Design review of a minibinder against a bifunctional NMN adenylyltransferase/Nudix hydrolase

The binder covered a largely nonpolar surface of this *Hartmannibacter diazotrophicus* enzyme, where a loop leading into a strand lay beside a short helical stretch and a proline-containing loop. All structures and binding outcomes here were predicted computationally, not measured.

Target sequence: MGDWPVMPRLGVSAAVWHAGRLLLVRRGKAPYAGLWSLPGGHVEAGELLADAARREVLEECGLSIETVGVPSLLESVRHDGDGHLAAHYVIAVFAGRLVGSDAIHAGDDAEEAGWHEPEVLSILPHTPGLLRYAFEARDKLPDEACP

Starting binder, 77 residues: QSSSSLIEILRQLSPEEALRMIWQILMKADFGLSDEEMDAIEKMLKDLQKSTNPKVRRMASSLLIFLKSRRKERKSQ

A model of the two together, with the target as the first chain:
């Protein structure tokens, strides 16, 4: 048993709202390959959380954002089919506001990112917790909040 | 309990309802599908990828990727 324990890993994501629509990307890898999620990724060494969120949105979507307020924390724990811990993530979810152009430039996977109206979120297959954190973030953005 | 019963239910639903049910099933840690049921669902998803409804096409495409990923996970166990 050459066990290296699965360690909690720190990530970020951004719920970016613009003109009543949410920025989403489609996951390319497990877990939840094929499902829609917020843009995000791992925090790099020496990187502040808000800087990581801005970097990930720029890398995945070609968009510049500013973060607003204190991020929400999402904790994701996954076990494999044998019941062993397979992954543990703590993800800081930022509310994001677009700065400048809304034109998406995804890398080679352009169809994997897009602006989505809230009504499609009920039918768009997505990662667990997406709706909660997306709408919590919207409430932090005065121009996007629903009365 | 029969695999034909689940597949018959899915075939009687509208495309959107069937896709929602498939999504919910695949989210479960132990989704309890036979290989035959997964083959049938995979075929249904491939057919729905050709729908004239853009929402159905997008939903089917996402779930086909997800199904294939879940099948790989089960085989490696």

Initially, binder helix 2 met target Y32 and S122 to P128 through R20, W23 and M27. Helix 4, from K55 to F66, lay across target Y32 to W36, I123 and P125. All mutations below were in the binder.

Step 1. I7V/R58E was expected to be a stronger binder than the start and became the working design. R58 had only grazed the target, whereas E58 formed a salt bridge with target R26, hydrogen-bonded to W36 and rested against W36 and L124. An acid plausibly suited R26 despite nearby target E112. Position 7 stayed clear of the target, though its contribution was not separated.

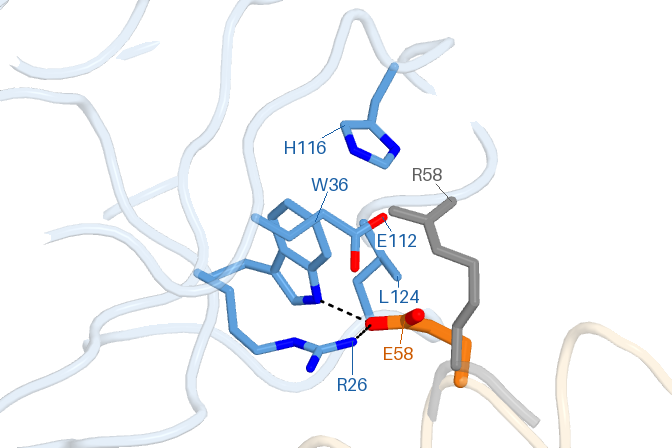
R58E near target R26, W36, E112 and L124, with the old side chain gray, the new one orange and target residues blue. The close-ups each come from a single predicted structure, whose polar contacts are dashed; the text goes by what most predictions agree on, which may be fewer bonds.

Step 2. R20N/M27W was expected to bind far more weakly. R20 had hydrogen-bonded to the target's S122 backbone, and M27 had lain against Y32 and P128. The variant could not be placed reliably, so crowding by tryptophan was only one possible cause.

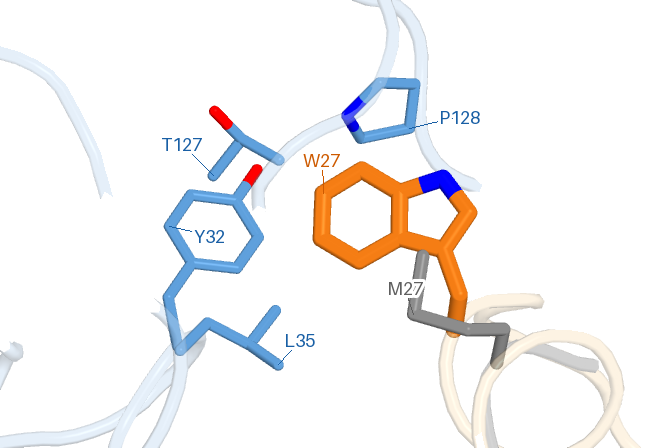
M27W beside target Y32, L35 and P128.

Step 3. With S69R, the prediction was a much weaker binder. The small serine had just skimmed target A30 and A33, and no dependable complex emerged with arginine. A long, charged side chain may not have fitted beside that loop.

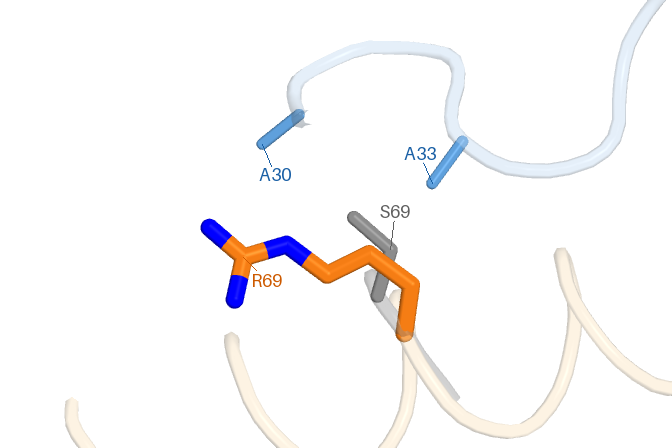
S69R beside target A30 and A33.

Step 4. M27F/E58D was expected to weaken binding greatly, and its placement was uncertain. A rigid ring may have fitted poorly against target Y32 and P128, or the shorter acid may have fallen short of R26 and W36.

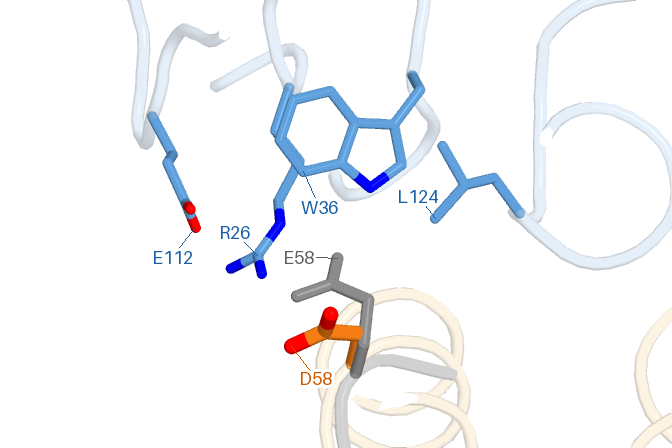
E58D, laid onto the earlier design's pose, near target R26, W36 and E112.

Step 5. S5P/M27I left expected binding about the same and was not kept. Position 5 remained off the interface, while I27 met target Y32 and P128 as methionine had, suggesting that another aliphatic side chain could serve there.

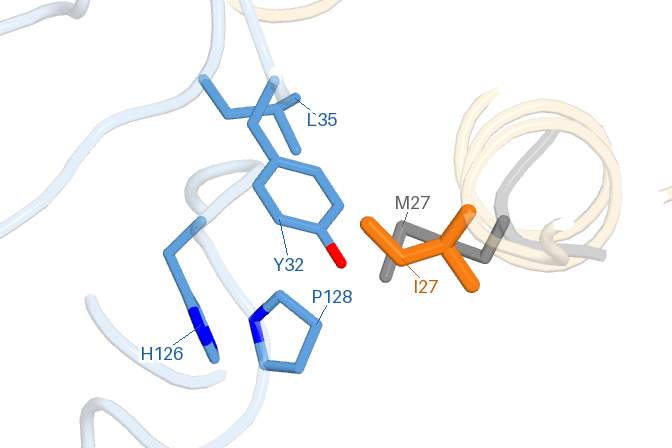
M27I beside target Y32 and P128.

Step 6. S61K gave what was expected to be a stronger binder, and it joined the working design. Serine had scarcely reached target R26. Lysine lay along that residue and formed a salt bridge with target E112, which apparently outweighed having two positive charges close together.

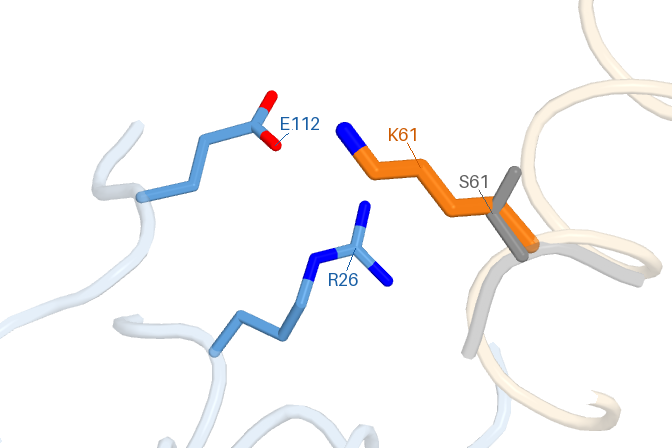
S61K with target R26 and E112.

Step 7. A far weaker binder was expected from S62E, for which no trustworthy complex was obtained. S62 had hydrogen-bonded to target R26 and the G34 backbone while touching P125. That snug site probably lacked room for glutamate, even with an arginine nearby.

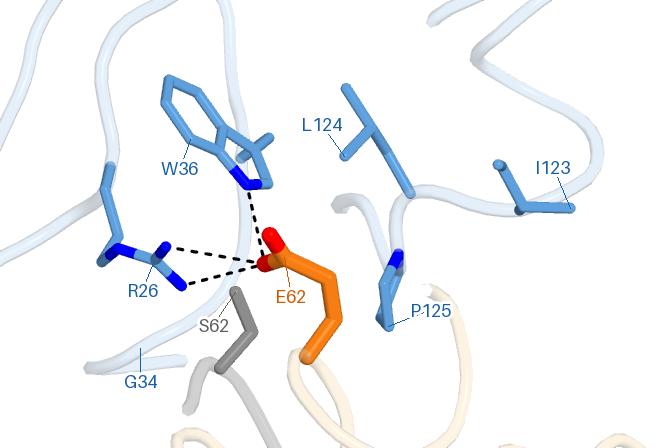
S62E among target R26, G34, W36 and P125.

Step 8. E16V/W23K was expected to be a weaker binder. W23 had spread across target I123 to H126, whereas lysine offered only a hydrogen bond to the H126 backbone. Lost nonpolar coverage seemed the likelier cause, although position 16 also lost its faint contact with I123.

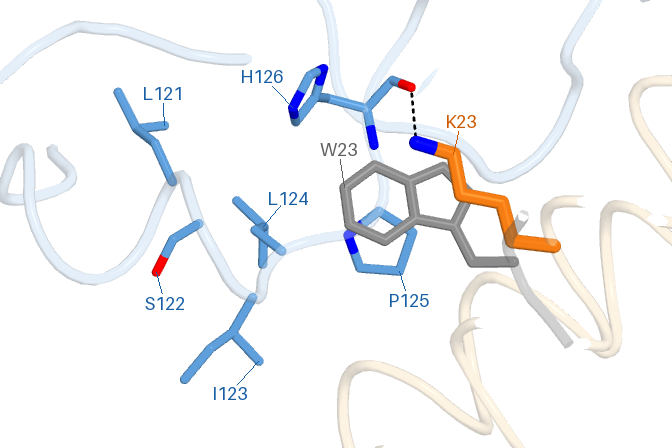
W23K beside target I123, L124, P125 and H126.

Step 9. E58Y lowered the expected binding strength. Tyrosine made no lasting contact, giving up glutamate's interactions with target R26, W36 and L124. Binder S62 also lost its hydrogen bond to R26, suggesting that E58 had helped position the arginine.

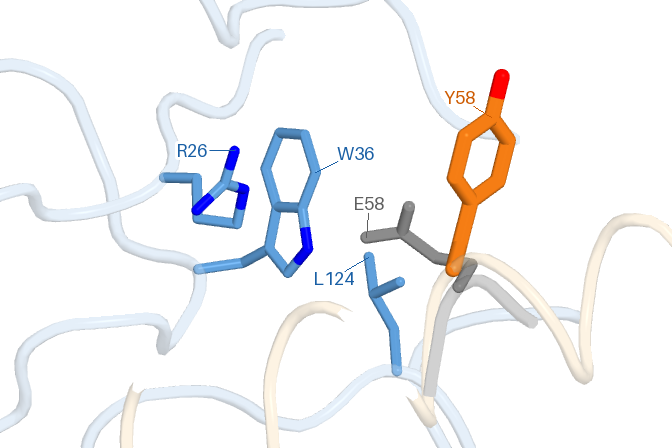
E58Y near target R26, W36 and L124.

Step 10. The M59F/F66Y variant was expected to be a much weaker binder. Yet F59 still met target I123 and P125, and Y66 kept the contacts with Y32, L35 and the A33 backbone. Binder W23 lost touch with L124, but this hardly explained so large a drop.

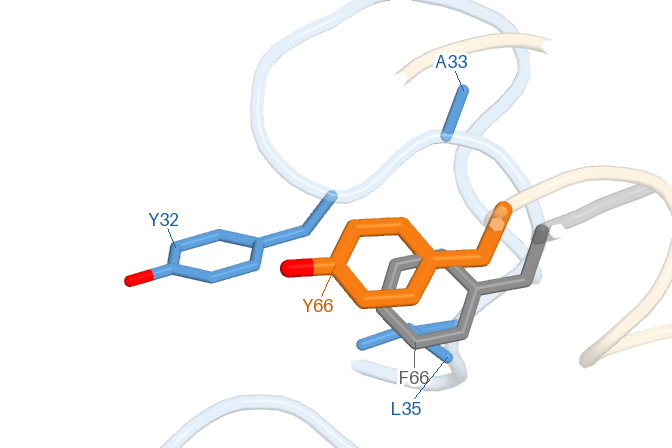
F66Y beside target Y32, A33 and L35.

Step 11. For F66W, the expectation was a weaker binder. Tryptophan retained phenylalanine's contacts with target Y32 and L35 and the backbone hydrogen bond to A33. The contacts did not explain the decline, though the larger ring may have fitted less well.

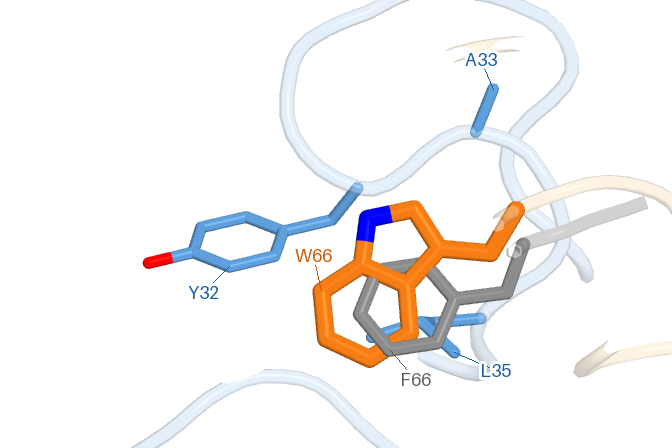
F66W beside target Y32, A33 and L35.

Step 12. I25A/K55L was expected to be a stronger binder, and both mutations entered the working design. Leucine sat against target I123 as lysine had, plausibly making a better nonpolar partner. Position 25 did not engage the target before or after, but an effect through the binder's fold could not be excluded.

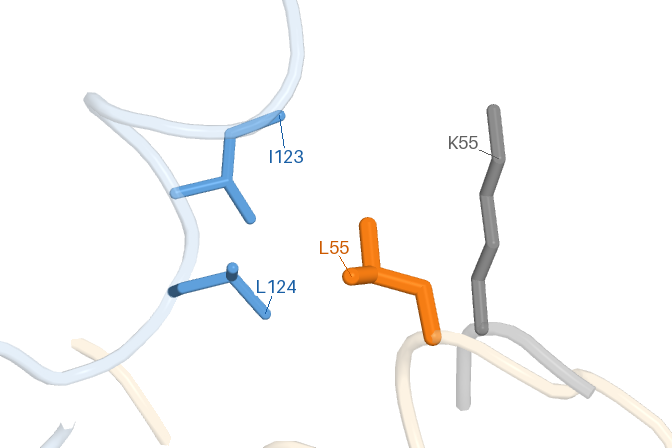
K55L beside target I123 and L124.

Step 13. W23I/E58W was expected to bind much more weakly. I23 touched only target P125, relinquishing L124 and H126. W58 leaned on W36, H116 and L124 without glutamate's polar bonds, and the links from binder K61 to E112 and binder S62 to R26 disappeared. New contacts, including binder M27 with target L35, apparently did not compensate.

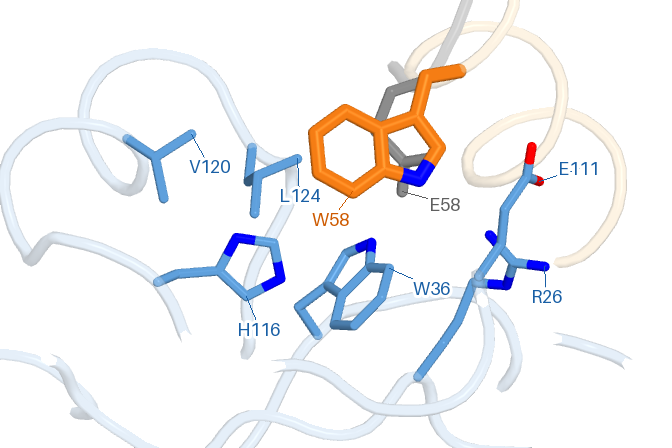
E58W near target R26, W36, H116 and L124.

Step 14. A weaker binder was the expected result of E58R/M59L. R58 touched target W36 but lacked the salt bridge to R26, while L59 exchanged I123 for L124 and kept P125. Binder K61 lost target E112, and binder S62 lost R26 and P125. Either mutation could have disturbed this cluster.

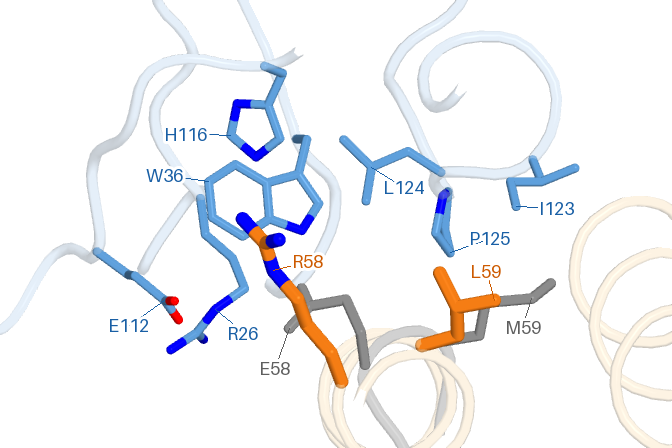
E58R/M59L near target R26, W36, I123, L124 and P125.

Step 15. F66V sharply reduced expected binding and left no credible arrangement of the complex. Valine was probably too short to replace the ring against target Y32 and L35. Together with the tryptophan result, this suggested a preference for phenylalanine's size and shape.

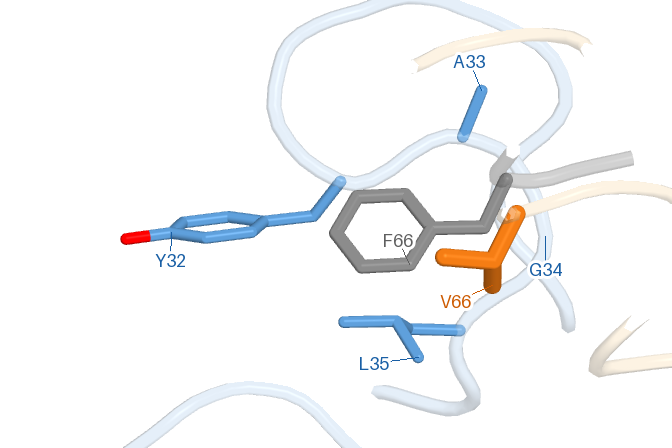
F66V beside target Y32, A33 and L35.

Step 16. R20E/E58K was expected to bind about as well as the working design and was not adopted. Position 20 lost its by now marginal contact with target S122. The bonds from binder 58 and 62 to R26 and from K61 to E112 vanished, but K58 hydrogen-bonded to H116 and lay against W36 and L124. Binder W23 also gained I123, and I65 gained R26, so alternative contacts may have offset the losses.

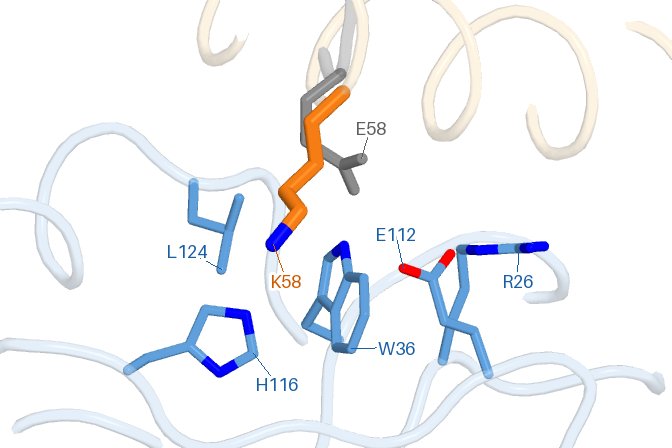
E58K near target R26, W36, H116 and L124.

The best design came from step 12 and carried I7V/I25A/K55L/R58E/S61K. It had a confidently modelled interface and was expected to be a far stronger binder than the start.

Final sequence: QSSSSLVEILRQLSPEEALRMIWQALMKADFGLSDEEMDAIEKMLKDLQKSTNPLVREMAKSLLIFLKSRRKERKSQ

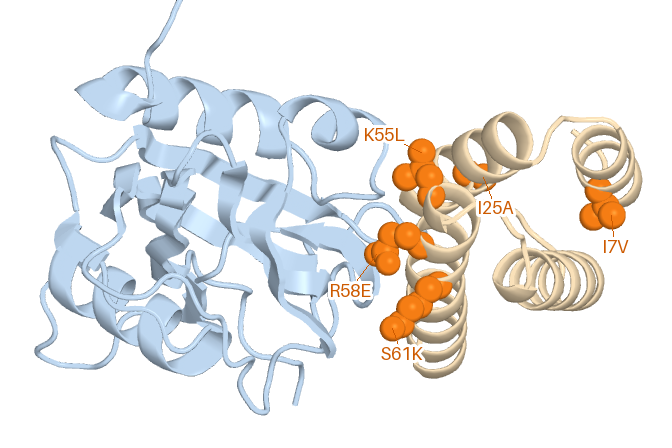
The final complex, with the target pale blue, the binder pale orange and side chains that differ from the start as orange spheres.

Overall, the predictions favored broad nonpolar coverage of this target. Binder W23 spanned target L124 to H126, L55 and M59 covered I123, and M59 and L63 met P125. Methionine or isoleucine at 27 suited target Y32 and P128, I65 covered A33 and G34, and phenylalanine was preferred at 66 against Y32 and L35.

Beside these, the predictions favored a polar cluster: binder E58 with target R26 and W36, K61 with E112, and a small serine at 62 bonding to R26 and G34. Glutamate at 58 was not indispensable, since lysine held level alongside R20E.

The clearest mutations to avoid were S62E, S69R, E58Y, F66V and F66W, each predicted to weaken binding on its own. Replacing W23, or placing aromatics at 27 or 59, also looked unfavorable, but that evidence came only from paired mutations.